# Minibinder mutations at the interface with a Flavobacteriales carrier domain-containing protein

The target was a carrier domain-containing protein from Flavobacteriales bacterium, or possibly one domain of it.

Target sequence: MSLNEVTLRERVRAALAPRLAEMGLTQADVGDGMSLTQSGVLDSFALMELIGGLEQALGVELDFEAIEPERITTVKGLASAFAQALAA

Starting binder sequence: QNFDYEALAKKYASEEGEKMLRKFLSFLEKGLKKMEESDDDGEDSRKFKEILRRHIRNLRIVLDIIDKMQN

Predicted starting complex, target first:
Amino acid sequence: MSLNEVTLRERVRAALAPRLAEMGLTQADVGDGMSLTQSGVLDSFALMELIGGLEQALGVELDFEAIEPERITTVKGLASAFAQALAA
Amino acid sequence: QNFDYEALAKKYASEEGEKMLRKFLSFLEKGLKKMEESDDDGEDSRKFKEILRRHIRNLRIVLDIIDKMQN
Repeated sequence: MSLNEVTLRERVRAALAPRLAEMGLTQADVGDGMSLTQSGVLDSFALMELIGGLEQALGVELDFEAIEPERITTVKGLASAFAQALAA
Repeated sequence: QNFDYEALAKKYASEEGEKMLRKFLSFLEKGLKKMEESDDDGEDSRKFKEILRRHIRNLRIVLDIIDKMQN
């Protein structure tokens, strides 16, 4: 099943929702281009688990040889990376 | 900031958990190596490299504990 980038951004945001709730934050506090790691929303283990959960839900694995770490630290970058993986 | 590394090791001490940790560790290590080889010291670049080093260190500590639990 092929998903567009807008839908994938909403999937990423839905996966973040439990963590945002734990921190007392809302979706409005998270911009599409905001660094999830520098902001402290995700530590390294939380980011790893977010990616793994999205891979499982979408039935795809990201090709980490083709992706720079900076790309997967934002909602926009994660959605783009998964859109690319699903199109392959 | 301060992780309970023993609790994390117990959480990820499985075939799937170790695979996930090693895959992500390899990803971050390659990214850091590229940054160290290719650029000059911009402030943003230095800050991100330090973030990567910290994440890599945390992942390695957890993997080392898991390895000791199995041997």

All structures and effects on binding described here came from computation, and none was measured experimentally.

## Contacts along binder helices 2 and 3

The first design, G31L/I51T, was predicted to bind more weakly than the starting sequence, which remained the working design. On binder helix 2, G31 had only grazed target P69, whereas leucine packed against target P69 and I72. On helix 3, threonine replaced the packing of I51 on target Q38 with a hydrogen bond. Binder F27 meanwhile lost target E68 and P69 and reached L62, so the new leucine may have competed with the ring for the same surface.

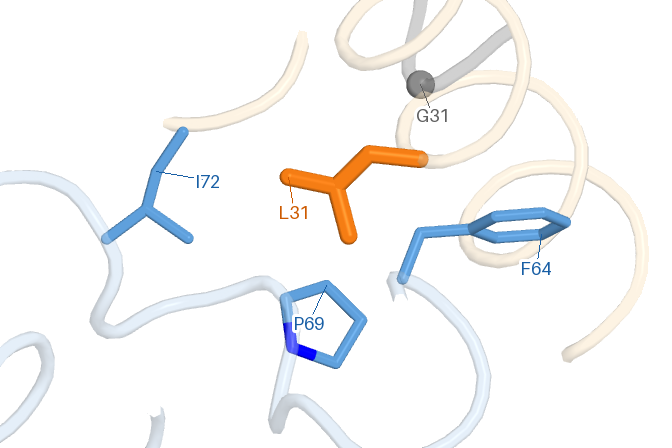
Binder G31L beside target F64, P69 and I72, with the old side chain in gray, the new one in orange and target residues in blue. Here and below, any dashes link polar atoms that lie close in one sampled model; the text follows the consensus of the predictions, so the two can differ.

L59F, on helix 3, left predicted binding about the same and was not kept. Leucine had packed on target F45, and phenylalanine extended that contact to target S44 and M48. The site evidently had room for a larger hydrophobic group, but the added surface brought no clear benefit.

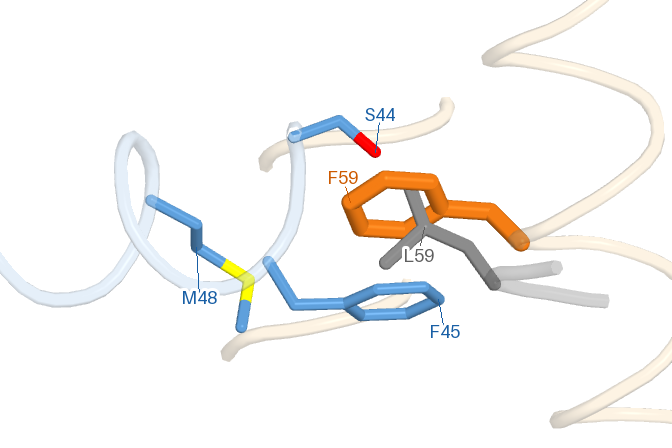
Binder L59F with target S44, F45 and M48.

K47F was predicted to bind more weakly and was dropped. The helix 3 lysine had made only marginal contact with target Q38, and the ring packed against it. Elsewhere, binder K34 gained target E68 and binder F27 lost target I67. These small shifts did not clearly explain the result, although a polar glutamine offers an aromatic ring little hydrophobic surface.

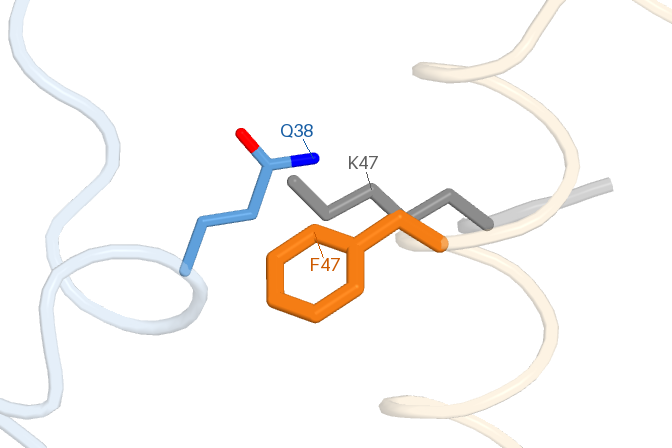
Binder K47F next to target Q38.

## The target surfaces around F45 and P69

With L8V/Y12K, both on helix 1, the binder was predicted to bind far more weakly, and no reliable complex could be modelled. In the working design, L8 packed on target F45, while Y12 lay against target M48 and E49 and hydrogen-bonded to E49. Valine has less reach than leucine, and lysine, although opposite in charge to glutamate, lacks the flat face of tyrosine. Either change could have undermined the hold of helix 1.

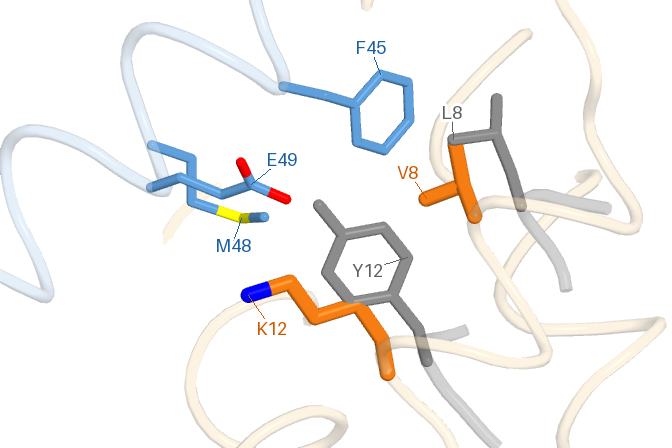
Binder L8V and Y12K with target F45, M48 and E49.

F48W/L59F was predicted to bind more weakly. Binder F48, on helix 3, had rested on target P69, E70 and T73, but tryptophan left these residues for target Q38. Binder L28 lost target P69, binder I51 lost target Q38, and the salt bridge from binder K30 to target E65 gave way to backbone hydrogen bonds. F59 made the same contacts as before. Because L59F alone had been neutral, the likelier cause was W48, perhaps too bulky for the phenylalanine's site.

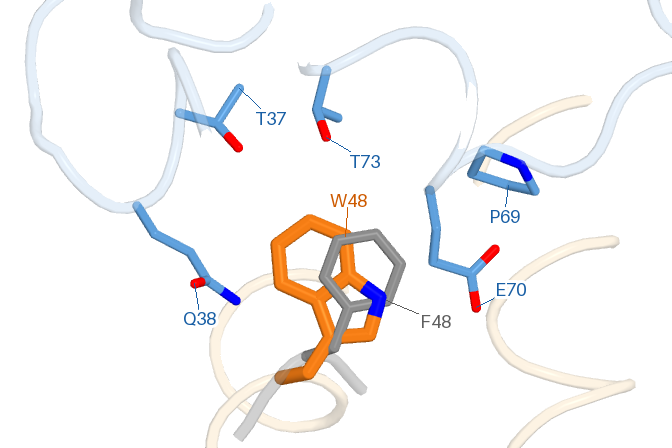
Binder F48W with target T37, Q38, P69, E70 and T73.

Much weaker binding was predicted for L28I/K47W. On helix 2, leucine had packed on target P69, which the β-branched isoleucine hardly reached. W47 packed on target Q38, as F47 had. Binder F48 also lost target P69 and T73, and binder K23 lost its salt bridge to target E61. Loosened packing around target P69 was a plausible cause, but it could not be assigned to one mutation.

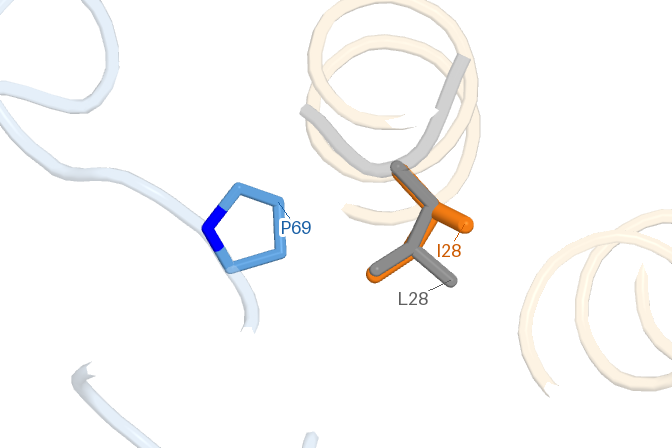
Binder L28I near target P69.

L8F/K11Q was predicted to bind far more weakly and yielded no dependable binding arrangement. It placed a larger, rigid ring where binder L8 had met target F45, and it removed the charge with which binder K11 had formed a salt bridge to target E49. Crowding or the lost ion pair could have been responsible. Neither replacement of L8 was tested alone.

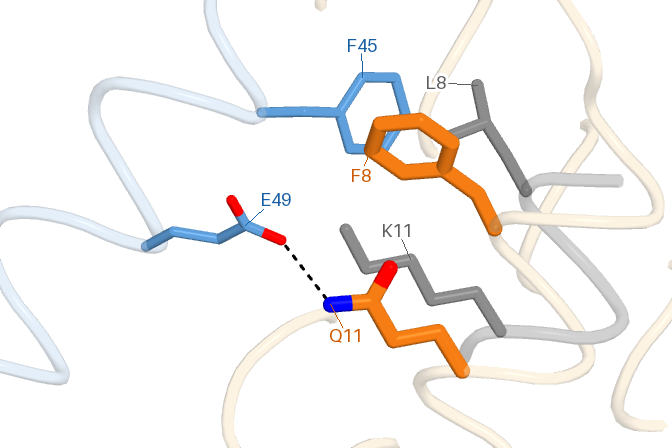
Binder L8F and K11Q with target F45 and E49.

For F27L/L59K, the prediction was also much weaker binding, with the position of the binder left uncertain. F27 had spanned target F64, I67, E68, P69 and I72, a surface that leucine would be expected to cover less fully. Lysine brought a charge to the position where L59 had packed on target F45. Burying that charge would probably be costly, though the two effects were not separated.

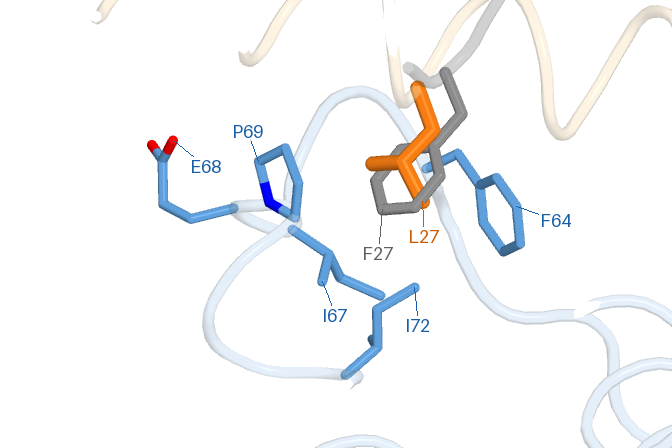
Binder F27L with target F64, I67, E68, P69 and I72.

## Target Q38 and the stretch from F64 to T73

The helix 3 pair F48V/H55T was predicted to bind far more weakly. Valine kept contact with target E70 but no longer reached P69 or T73, while threonine packed on target S44, as histidine had. Binder L28 also lost target P69. The contacts pointed toward the shortened side chain at position 48, although H55T may have contributed.

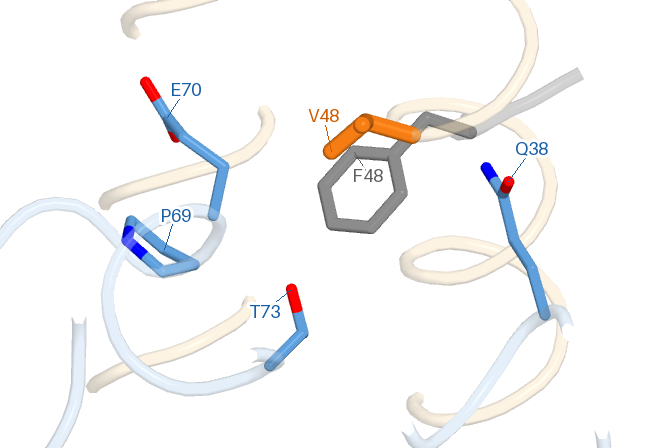
Binder F48V with target Q38, P69, E70 and T73.

M20D/F27Y, on helix 2, was predicted to bind much more weakly as well. Methionine had packed on target M48, whereas the short, charged aspartate scarcely met it. Tyrosine kept the ring's packing on target F64, P69 and I72 and hydrogen-bonded to the backbone of target I67 and E68. Binder K23 lost its salt bridge to target E61, and binder L28 lost target P69. The new hydrogen bonds may have been outweighed by these losses and by a carboxylate beside a hydrophobic patch.

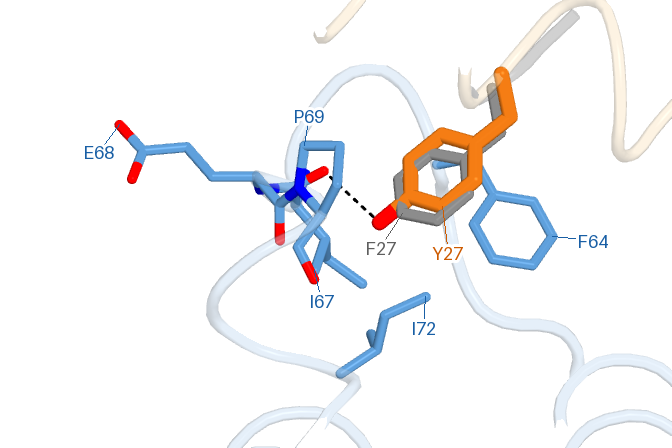
Binder F27Y with target F64, I67, E68, P69 and I72.

K47Q was predicted to bind about as tightly as the working design and was not adopted. Glutamine turned the glancing contact with target Q38 into a hydrogen bond, and binder F24 gained packing on target F64. A hydrogen bond at the edge of an interface competes with water, which may explain why this one added so little.

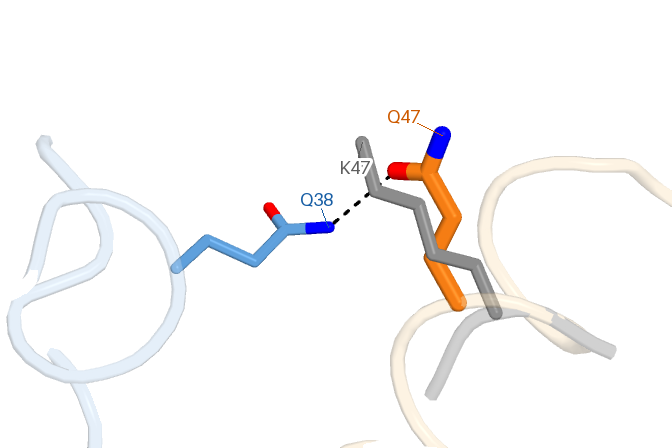
Binder K47Q next to target Q38.

On its own, F48L was enough for the binder to be predicted to bind far more weakly. Like valine, leucine touched target E70 but gave up P69 and T73. No other contacts changed, which suggested that hydrophobicity alone was insufficient here and that the reach and flat face of the ring mattered.

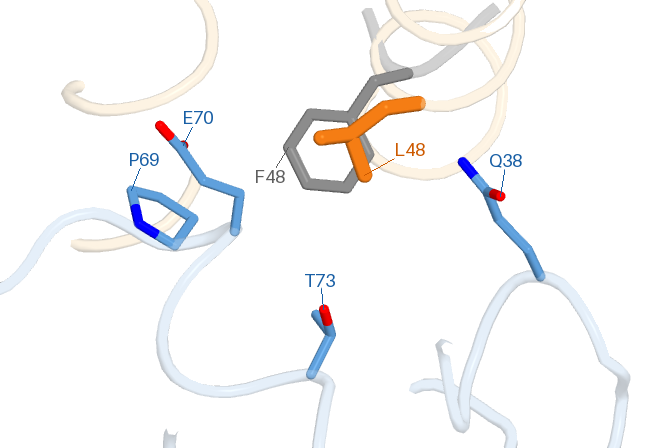
Binder F48L with target Q38, P69, E70 and T73.

F48Y was predicted to bind more weakly, though by a smaller margin than F48L. Tyrosine packed on target E70 and hydrogen-bonded to its backbone, but it too lost target P69 and T73. Accommodating the hydroxyl may have drawn the ring out of place. Of the residues tried at this position, only phenylalanine bridged target P69 and T73.

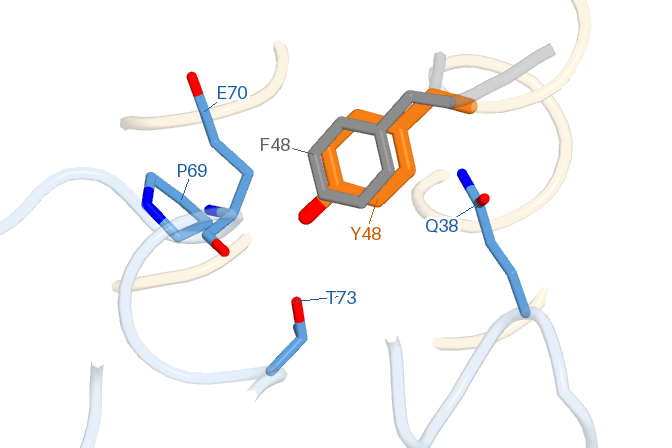
Binder F48Y with target Q38, P69, E70 and T73.

## Binder helix 2 and the target loop around F64

L21I/F27R was predicted to bind more tightly and became the working design. I21 packed on target F45 and M48, just as leucine had. Arginine gave up the contacts of F27 with target I67, E68, P69 and I72, but it stayed on target F64, formed a salt bridge with target E55 and hydrogen-bonded to the backbone of target L62. Binder F24 and L28 gained target F64 and binder Y12 gained target F45, while binder K30 lost its salt bridge to target E65.

Arginine plausibly suited this acidic region because its aliphatic stem could lie on a ring while its charged tip reached polar partners. The contacts changed most at position 27, but a contribution from L21I could not be excluded.

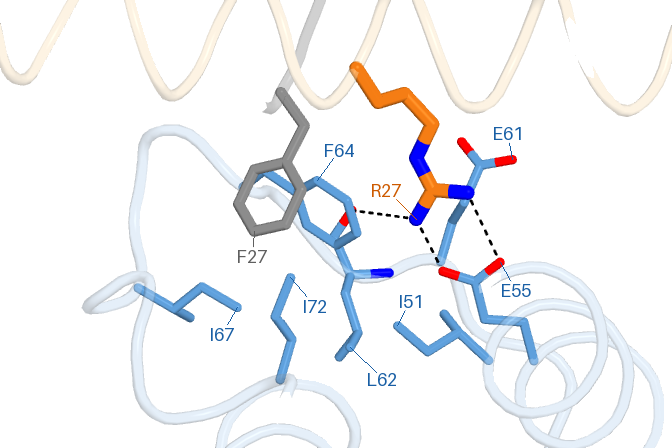
Binder F27R with target I51, E55, E61, L62, F64, I67 and I72.

Adding K30I/G31L gave a design that was predicted to bind more tightly than its parent, and both mutations were carried forward. K30, by then only packing on target E65, became an isoleucine that covered target F64 as well. G31 had skimmed target F64, whereas leucine packed on target F64, P69 and I72. Binder K34 gained a hydrogen bond to the backbone of target I67, and binder L28 lost target F64.

G31L had been part of an unfavorable pair when F27 occupied this surface. With R27 directed toward target E55, leucine may have filled the space that the ring had vacated. The accompanying mutation also differed, so this remained an inference.

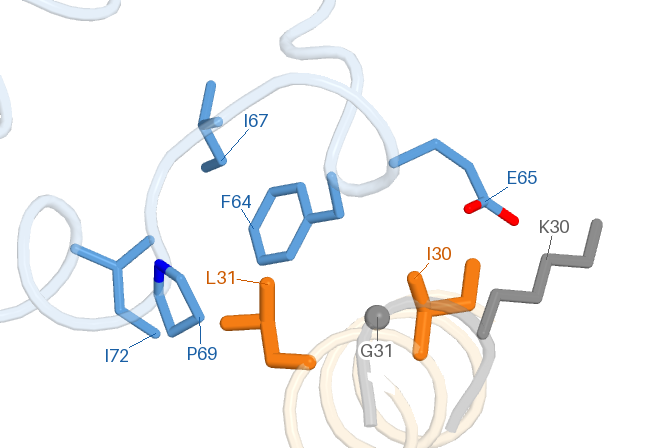
Binder K30I and G31L with target F64, E65, I67, P69 and I72.

## The target segment from T37 to F45

M20Q/I51Y was predicted to bind more weakly than the updated working design. Glutamine preserved the packing on target M48, though with a more polar side chain. Tyrosine left target Q38, the partner of binder I51, to pack on target T37 and L47 and hydrogen-bond to the backbone of target L42. Binder H55 lost target T37, and binder N58 lost its hydrogen bond to target S44. The ring may have displaced useful neighboring contacts, or the amide may have matched target M48 poorly.

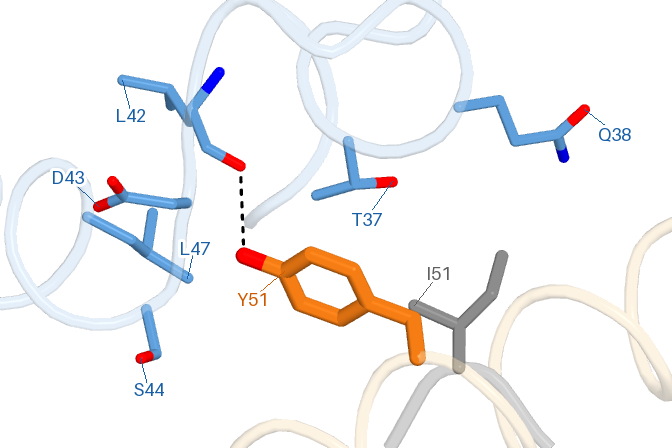
Binder I51Y with target T37, Q38, L42, D43, S44 and L47.

Weaker binding was also predicted for R27F/H55Y. The restored phenylalanine packed on target F64 and I72 but lacked the arginine's bonds to target E55 and L62, although binder K23 took up a salt bridge with E55. Y55 added packing on target D43 and L47 and exchanged the histidine's hydrogen bond to target S44 for one to the backbone of target L42. Binder I21 lost target F45, and binder F24 lost target I51 and F64. The result was consistent with a role for R27 but did not isolate it.

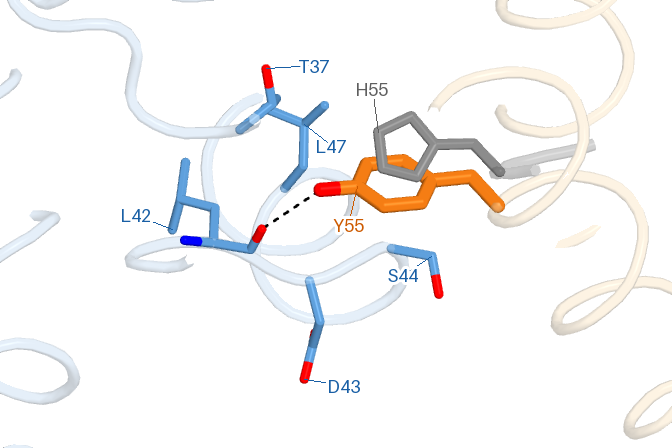
Binder H55Y with target T37, L42, D43, S44 and L47.

With F3L, in the N-terminal loop, the binder was predicted to bind more tightly, and the mutation joined the working design. Leucine packed on target D43 and F45, the same partners that phenylalanine had. The contacts therefore did not explain the gain, although a smaller side chain may have settled more easily against target F45.

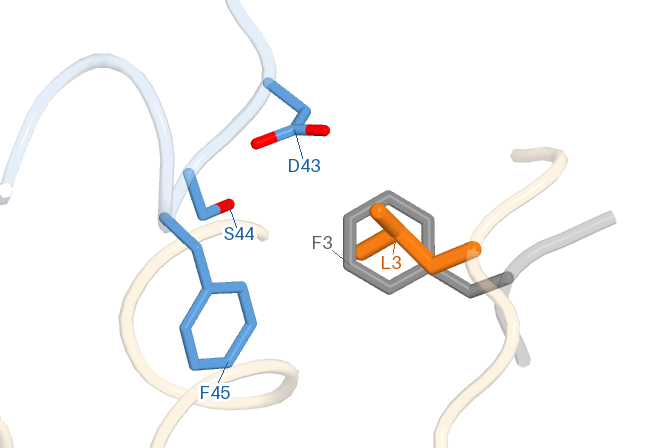
Binder F3L with target D43, S44 and F45.

R46V/I51T, on helix 3, made no appreciable difference to predicted binding and was not retained. Neither arginine nor valine at position 46 made persistent contact with the target. Threonine only brushed target T37 and Q38, where isoleucine had packed on Q38. Binder K34 lost packing on target E65, and binder F48 lost target T73. The packing of binder I51 thus appeared dispensable in this background.

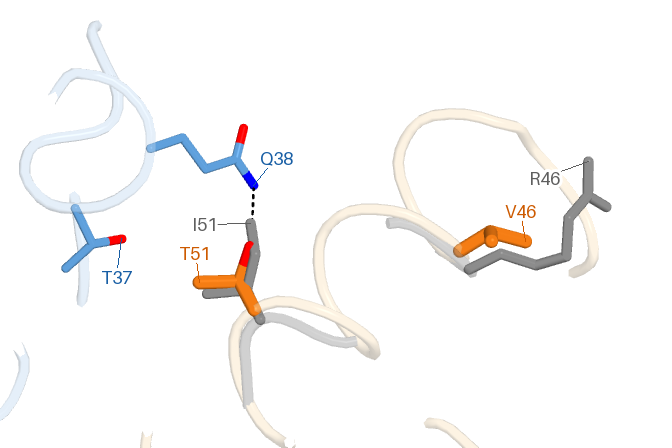
Binder R46V and I51T with target T37 and Q38.

## What the target wants from a binder

The best design overall carried F3L/L21I/F27R/K30I/G31L. It was predicted to bind far more tightly than the starting design, and its interface was modelled with confidence.

Final binder sequence: QNLDYEALAKKYASEEGEKMIRKFLSRLEILLKKMEESDDDGEDSRKFKEILRRHIRNLRIVLDIIDKMQN

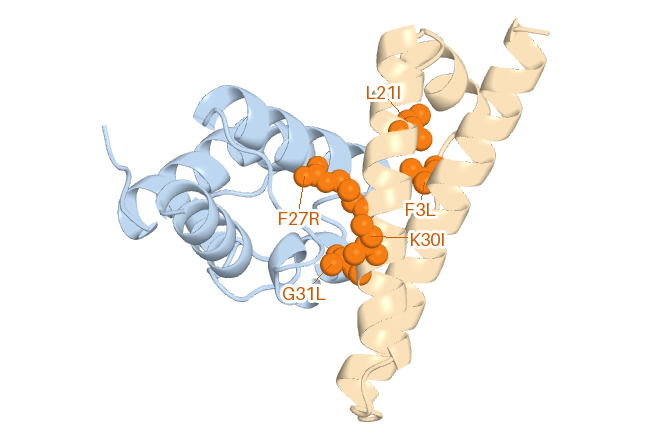
The whole final complex, with the target in pale blue, the binder in pale orange and side chains that differ from the start as orange spheres.

The predictions favored hydrophobic cover for target F45 and M48, supplied by binder L3, L8, Y12, M20, I21, F24, L59 and V62, with Y12 also hydrogen-bonding to target E49. Leucine was preferred to phenylalanine at position 3, and either served at 59. Designs that altered L8 along with K11 or Y12, or that put a charge at 20 or 59, were predicted to bind far more weakly, though all were double mutants.

Around the target's acidic loop, the favored combination was arginine at binder position 27, reaching target E55 and the L62 backbone, with aliphatic residues at 30 and 31 covering target F64, P69 and I72. These mutations arrived in pairs, so their individual shares remained uncertain. Binder K23 and K34 added a salt bridge to target E61 and hydrogen bonds to the loop's backbone, respectively.

The clearest single preference was for phenylalanine at binder position 48, against target P69, E70 and T73. Every design with a smaller, larger or hydroxylated replacement was predicted to bind more weakly. Near target T37, Q38 and S44, the predictions favored keeping the hydrogen bonds of binder H55 and N58 to S44 and avoiding new, bulky aromatic residues at 47, 51 and 55, where extra contacts never came with tighter predicted binding.